# Design review: a minibinder against a bacterial VapC family toxin

Target sequence: MRLLLDTHVLLWAAGEPEKLSKTARSLLVDESNVLFFSSASIWEIVIKRGLGRDDFKVDPLRLRKMLVTNGYTEISVTSDHALAVDGLPLLHKDPFDRILLAQARSEGFSLVTSDEQLMKYGEGIISASADTQSGCGT

Starting binder sequence: SEEELRRIFEYLREAAKRSPEAYRRALEEVLAAMESPEERRRLRRWLRYLGAGLVVGFDEELKREILRDFGLQ

Predicted complex (target, then binder):
């Protein structure tokens, strides 16, 4: 599978791997999967780190270099990606999440997300935080 | 060995704290010292899960999974 990781999933993989569900962990370690991150996520980290957000205190230059060294591929935001946002229903208002979903759909990637509200968009979205909805106890 | 694997992750973690370039060099050294292509592939696989941040510890379940994948449990 080709997987685009949202910003918080990148931060978790980089610094808080215990927050990833067992499903997300299995996806990341599976060699058959290709892992991507967006330049939009780097931009989001730059913005929110500059605003003093505690969950965004990672150095984005260091993060980008470490991700590439560990086998992730960066994708750029194109005009086609930006225009594809216009086709998304207004179920979620965060512009960073919307561009990431638009990129994933445009490129045929699955989006791995920590935001359960994005699951409302349906197809091609994988929860990074939800082990309990898989019914492991059934 | 299990202790050798723990030393490898700690070595990589310390290098990552210094700089991305130090980490890349340390990783190249570790991979070059691994004679088994399978062990090199296993290490790269787990580093993808851990991403760019080796600065936090592992829980015990994750440690056991890593050790099992390397044939140490």
């Amino acid at each position: 599978m080709r997987l685009l990781l949202d910003t918080h999933v990148l931060l978790w993989a980089a610094g808080e791997p215990e927050k990833l569900s067992k499903t997300a962990r299995s996806l990341l370690v599976d060699e058959s999967n290709v892992l991507f991150f967006s330049s939009a996520s780097i931009w989001e980290i730059v913005i929110k780190r500059g605003l003093g957000r505690d969950d965004f205190k990672v150095d984005p230059l260091r993060l980008r270099k470490m991700l590439v060294t560990n086998g992730y591929t960066e994708i750029s935001v194109t005009s086609d990606h930006a225009l594809a946002v216009d086709g998304l229903p207004l179920l979620h208002k965060d512009p960073f999440d919307r561009i990431l979903l638009a990129q994933a759909r445009s490129e045929g990637f699955s989006l791995v997300t920590s935001d359960e509200q994005l699951m409302k968009y349906g197809e091609g979205i994988i929860s990074a935080s939800a082990d309990t909805q898989s019914g492991c106890g059934t | 060995s299990e202790e050798e694997l723990r030393r490898i992750f700690e070595y990589l973690r310390e290098a990552a704290k210094r700089s991305p370039e130090a980490y890349r060099r340390a990783l190249e050294e570790v991979l070059a010292a691994m004679e088994s292509p399978e062990e090199r592939r296993r290490l790269r696989r787990w580093l993808r899960y851990l991403g760019a941040g080796l600065v936090v510890g592992f829980d015990e379940e994750l440690k056991r999974e890593i050790l099992r994948d390397f044939g140490l449990q």

The target is the VapC family toxin of a type II toxin-antitoxin system, and the binder is a helical protein of 73 residues. All structures and binding outcomes here come from a structure prediction model, and none has been measured experimentally.

One side of the site is a target helix carrying R62, K65, M66, L67, T69 and N70, met mainly by binder helix 2. Binder helix 3 runs past target L28, V29, E31 and the strand at N33 to L35. The loop after it reaches target A14, M66 and L67, and glutamates on binder helix 4 pair with target K22 and R25.

Each mutant is made from, and compared with, the template, meaning the best design so far.

## Helices 2 and 3 and the adjoining loop

The double mutant Y23Q and A52V underperforms the starting design in silico and is set aside. In the template, binder Y23 lies against target M66 and T69 and hydrogen bonds to N70, while binder A52 rests on target M66 and L67. The mutant cannot be placed reliably on the target, so its contacts are unknown, and the pairing hides which mutation is responsible.

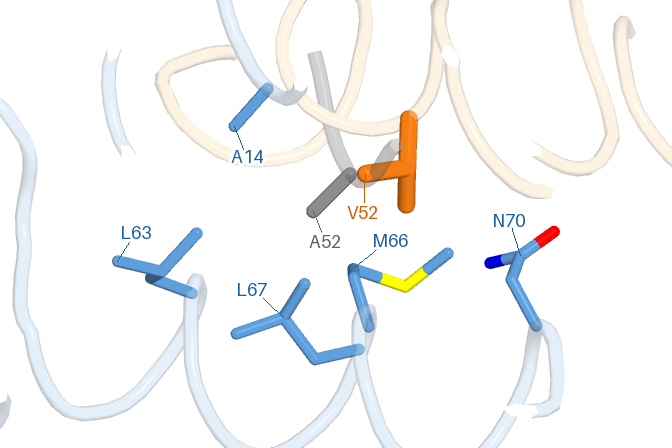
A52V is shown with the old side chain in gray, the new one in orange, and target A14, L63, M66, L67 and N70 in blue. The close-ups each come from a single predicted structure, whose polar contacts are dashed; only those that persist from model to model count as bonds in the text.

Y49L, in helix 3, is expected to enhance affinity and becomes the template. The tyrosine sits among target P17, L20, R25, L28 and V29 and hydrogen bonds to the P17 backbone. Leucine gives up that bond, keeps target R25, L28 and V29, and adds A13. Nearby, binder R48 gains a hydrogen bond to the target L28 backbone, while binder G51 and A52 lose contacts with target N70 and M66, respectively. A smaller aliphatic side chain may let the helix settle better on this largely nonpolar patch.

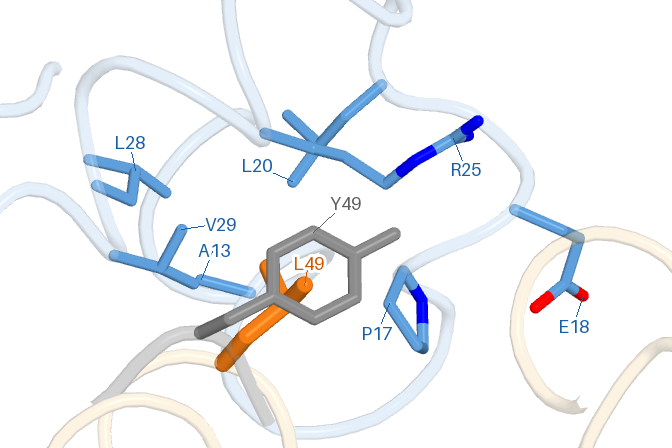
Y49L is shown with target A13, P17, L20, R25, L28 and V29.

In helix 2, L27F underperforms in silico. Leucine only grazes target T69 and N70, whereas phenylalanine presses against T69, and binder R41 gains a salt bridge to target E31. These added contacts do not explain the decline.

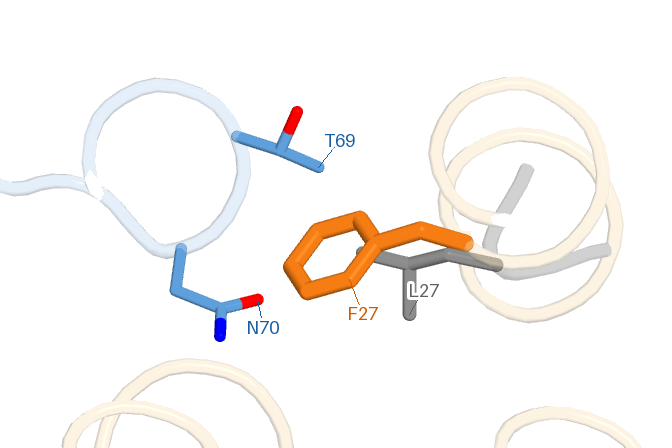
L27F is shown beside target T69 and N70.

R41F, in helix 3, is expected to reduce affinity. The template's arginine makes only light contact with target E31, and the ring lies more fully against it. Replacing a positive charge with a nonpolar group next to a carboxylate probably costs more than the packing returns.

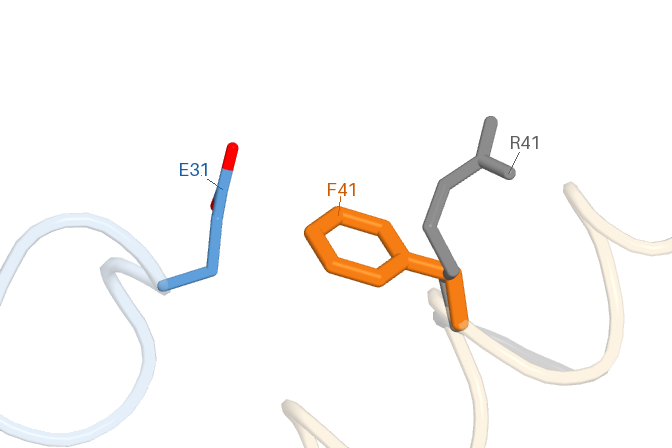
R41F is shown beside target E31.

Y23Q on its own underperforms by a wide margin in silico, and the model again finds no dependable placement. Glutamine can form hydrogen bonds, but it lacks the broad ring that tyrosine lays across target M66, T69 and N70. This suggests that binder Y23 anchors helix 2.

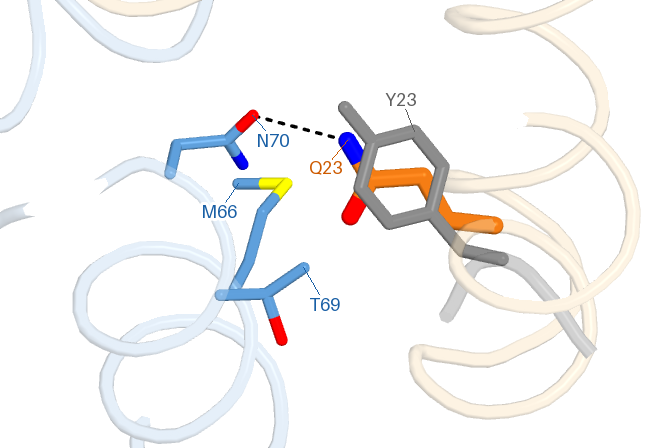
Y23Q is shown with target M66, T69 and N70.

The loop mutations A52P and D59N together outperform the template in silico, and both are carried forward. Alanine has no persistent contact in this template, whereas proline nestles among target A14, L67, N70 and Y72 and may stiffen the loop. Asparagine removes a negative charge close to target E18, plausibly easing repulsion. A salt bridge also forms between binder R41 and target E31. Either mutation, or both, could account for the gain.

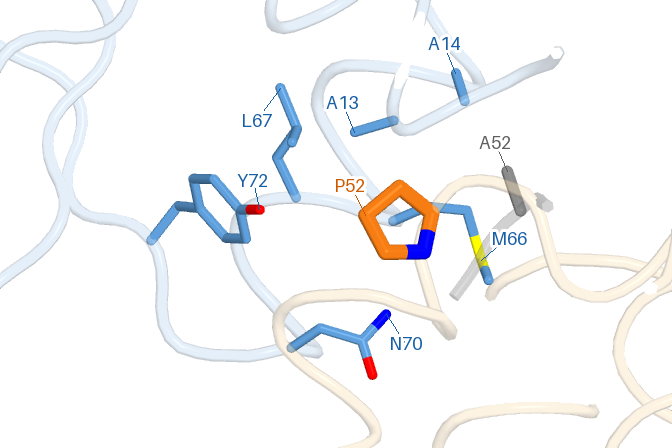
A52P is shown with target A13, A14, M66, L67, N70 and Y72.

Repeated on this new template, L27F is expected to reduce affinity sharply. Leucine just brushes target T69, and the phenylalanine mutant yields no trustworthy complex. Losses on both backgrounds suggest that the ring fits poorly here, perhaps by disturbing the binder's own packing.

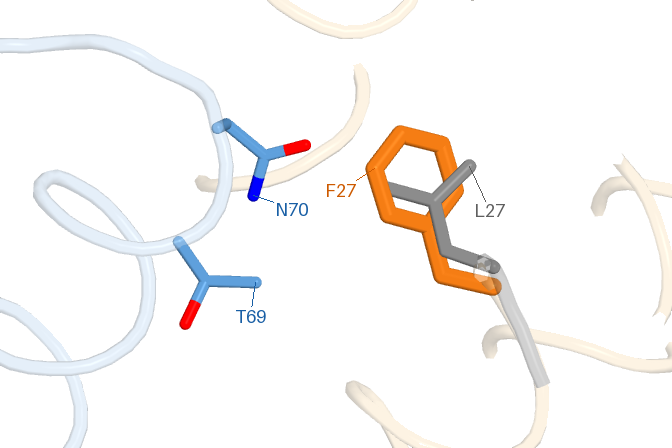
L27F is shown with target T69 and N70.

## Charged edges and the central patch

The loop mutant N59A underperforms in silico. Both side chains make only marginal contact with target E18, but in the mutant binder P52 loses target L67 and N70, and binder L62 loses target R25. Asparagine may help hold the loop in a shape that seats those residues.

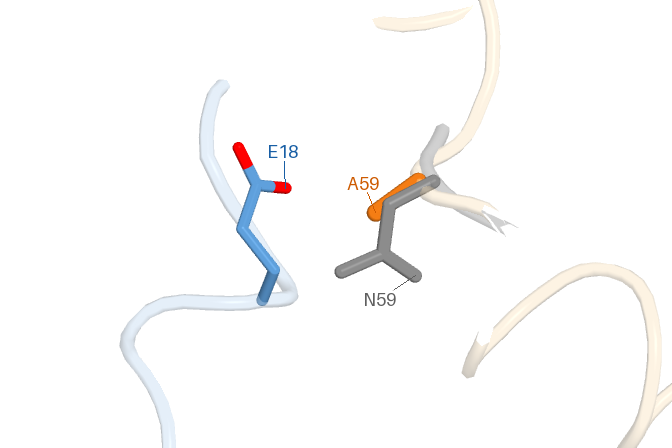
N59A is shown beside target E18.

With E21G, in helix 2, the expected effect is reduced affinity. Glutamate forms a salt bridge with target K65, and glycine offers no lasting contact in its place. The missing charge pair is the likely cause, though glycine also tends to destabilize helices.

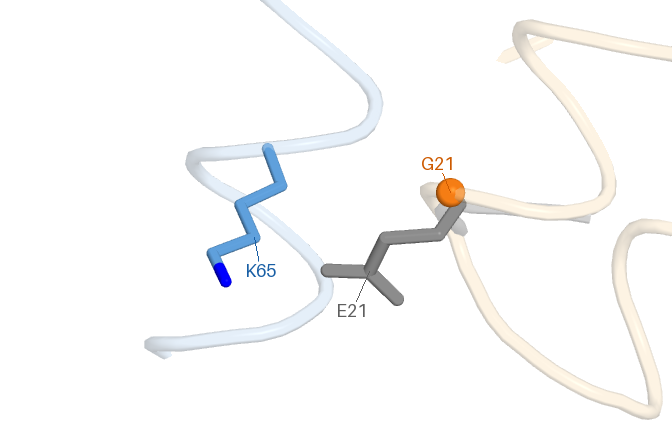
E21G is shown beside target K65.

P52L underperforms the template in silico. Proline fits against target A14, L67, N70 and Y72, while leucine merely skims A14, R62 and M66. The backbone of binder L47 gains a hydrogen bond to target N70, but binder P20 loses target M66. Proline's compact shape appears to matter more than hydrophobic bulk.

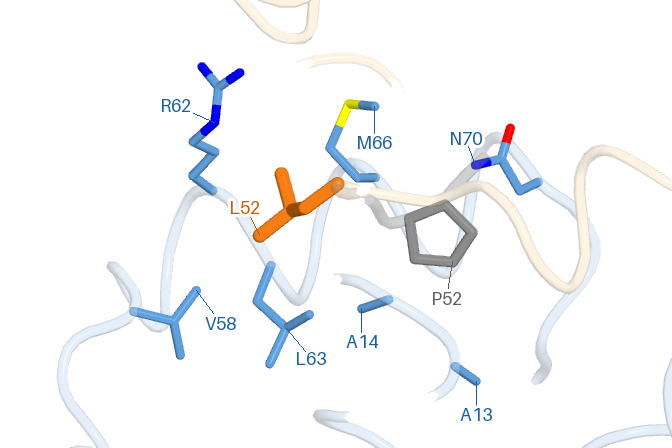
P52L is shown with target A14, R62, M66 and N70 among the surrounding residues.

In helix 4, the combination of L62P and E65S is expected to reduce affinity greatly. Binder L62 covers target P17 and R25, binder E65 forms a salt bridge with that same arginine, and neither replacement stays in contact. Binder V55 and V56 pick up contacts around target R62, L63 and M66, while binder A16 and P20 lose theirs with target R62 and M66, respectively. Proline may also distort the helix, but its effect cannot be separated from the lost charge.

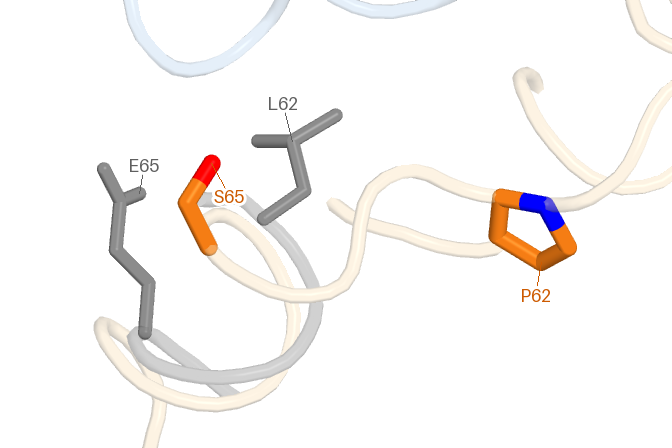
L62P and E65S are shown with the old binder laid onto the new pose and no target residue near enough to draw.

## The end of helix 3 and the loop beyond it

R48V underperforms heavily in silico. Arginine hydrogen bonds to the backbone of target L28, D30 and N33 and leans on L35. Valine keeps the bond from its own backbone to target Y72 and touches L28, L35 and Y72, but its side chain cannot donate hydrogen bonds, and the binder shifts on the target. The arginine's network probably fixes the position of helix 3.

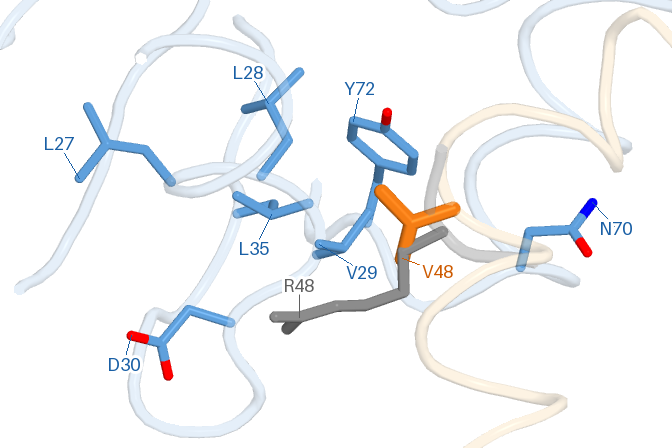
R48V is shown with target L27, L28, V29, D30, L35, N70 and Y72.

One position earlier, L47A is expected to reduce affinity substantially. Leucine and alanine alike scarcely reach target N70, yet binder P52 loses target L67 and binder L62 loses target R25. One inference is that L47 supports the fold that presents those side chains.

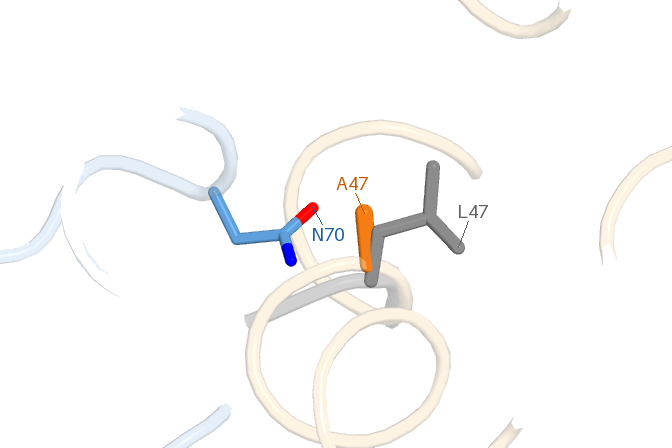
L47A is shown beside target N70.

A mutant carrying V56F and N59G in the loop underperforms in silico. Valine rests on target G15, whereas phenylalanine reaches target A14 and V58, and glycine gives up the asparagine's light contact with target E18. Binder V55 gains target R62 as binder P20 loses target M66. Added bulk, added flexibility or both may unsettle the loop.

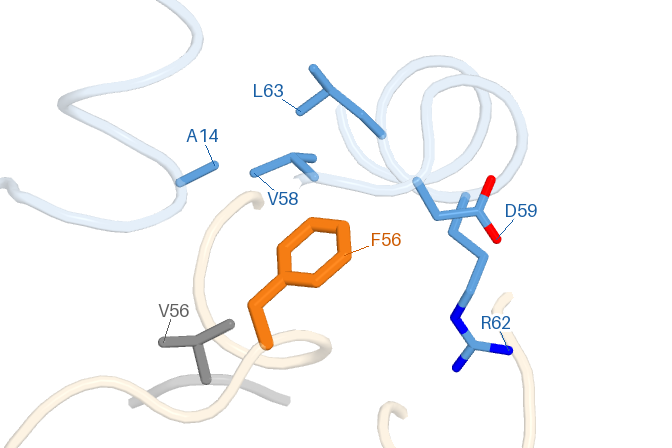
V56F is shown with target A14, V58, D59, R62 and L63, with the old binder laid onto the new pose.

L50V, in helix 3, outperforms the template in silico and is kept. Neither residue has a sustained contact with the target, and the only other change is that binder L49 loses target L28. The contacts leave this improvement unexplained.

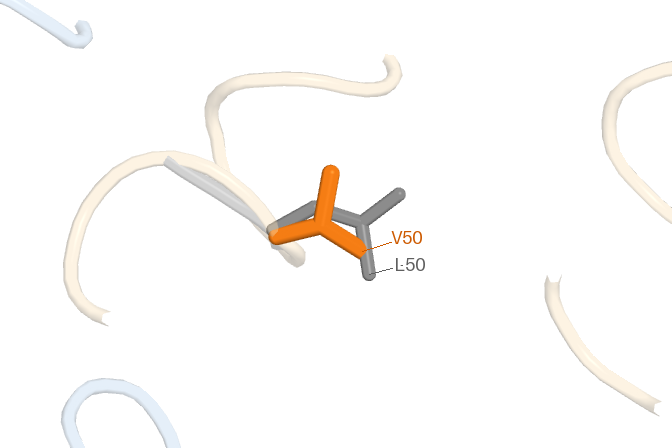
L50V is shown with no target residue close enough to draw.

Together, S1G and V55E are expected to enhance affinity, and both enter the template. Binder position 1 has no stable target contact before or after. In the loop, valine hardly meets target R62, while glutamate lies along it and forms a salt bridge. Binder G51 regains its backbone hydrogen bond to target N70 and binder L62 adds target E18, although binder R45 and P52 lose target E31 and A14, respectively. The new charge pair is a plausible explanation, but no mutant tests it alone.

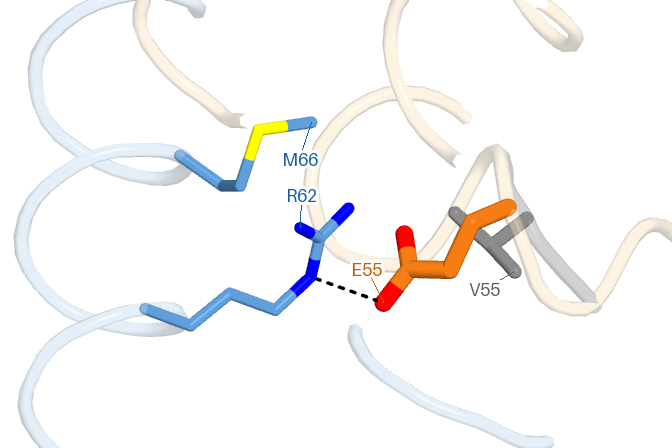
V55E is shown with target R62 and M66.

The helix 3 pair R45W and G51W underperforms severely in silico. At position 45, tryptophan keeps the contact with target V29 and adds E31. At position 51, it trades glycine's backbone hydrogen bond to target N70 for contact with A14, L63, M66 and L67, and binder P52 comes away from target L67, N70 and Y72. The bulk may crowd proline out of its seat, though neither mutation is isolated.

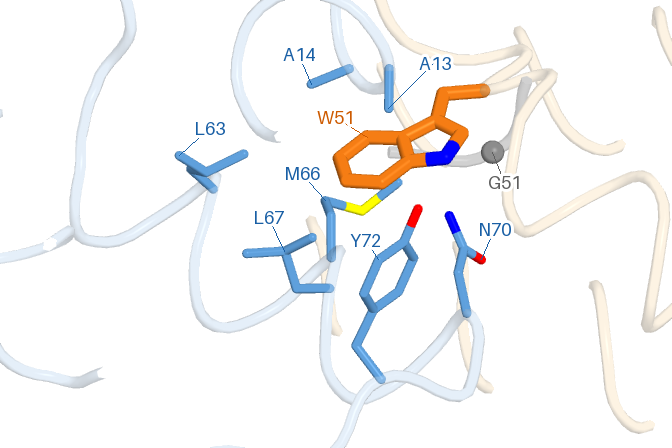
G51W is shown with target A13, A14, L63, M66, L67, N70 and Y72.

In the loop, P52N is expected to reduce affinity. Asparagine keeps target L67 and forms a hydrogen bond to N70, but loses proline's packing against N70 and Y72. As with leucine, a more flexible residue seems a poor substitute for the ring.

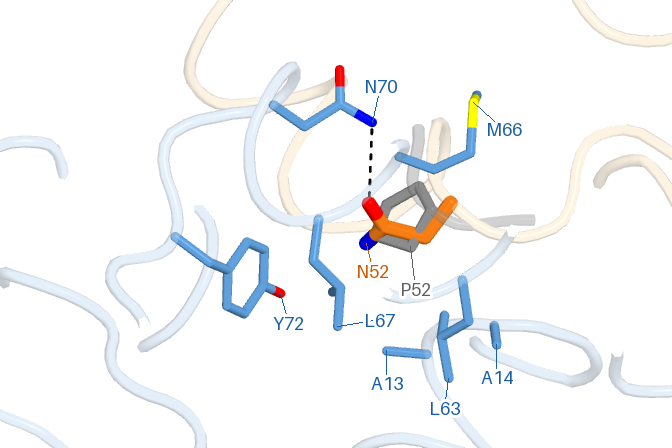
P52N is shown with target A13, A14, L63, M66, L67, N70 and Y72.

## The whole interface

The best design carries S1G, Y49L, L50V, A52P, V55E and D59N. It far outperforms the starting design in silico, and its interface is predicted with confidence.

Final binder sequence: GEEELRRIFEYLREAAKRSPEAYRRALEEVLAAMESPEERRRLRRWLRLVGPGLEVGFNEELKREILRDFGLQ

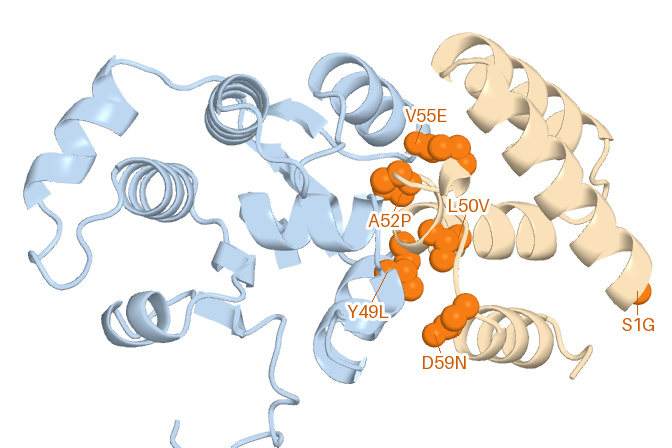
The final complex is shown with the target in pale blue, the binder in pale orange, and side chains that differ from the start as orange spheres.

The predictions favor a binder anchored by tyrosine at position 23, against target M66, T69 and N70, and by arginine at 48, bonded to the backbone of target L28, D30 and N33. Between them, they favor glycine at 51 and proline at 52 over target L67, N70 and Y72, although the evidence for glycine comes from a double mutant. Leucine is preferred to tyrosine at 49, beside target R25 and V29.

Around the edges, the favored design complements the target's charges: binder glutamates at 21, 55 and 65 face target K65, R62 and R25, and binder R41 faces target E31. Of these, only positions 21 and 41 are tested singly. Neutral asparagine at 59 sits by target E18, and leucine at 62 covers target P17, E18 and R25.

The predictions argue against phenylalanine at binder positions 27 and 41 and, on the weaker evidence of paired mutations, against large aromatics at 45, 51 and 56 and proline in helix 4. They also favor keeping binder L27, L47 and V50, which affect predicted binding despite having little or no contact with the target.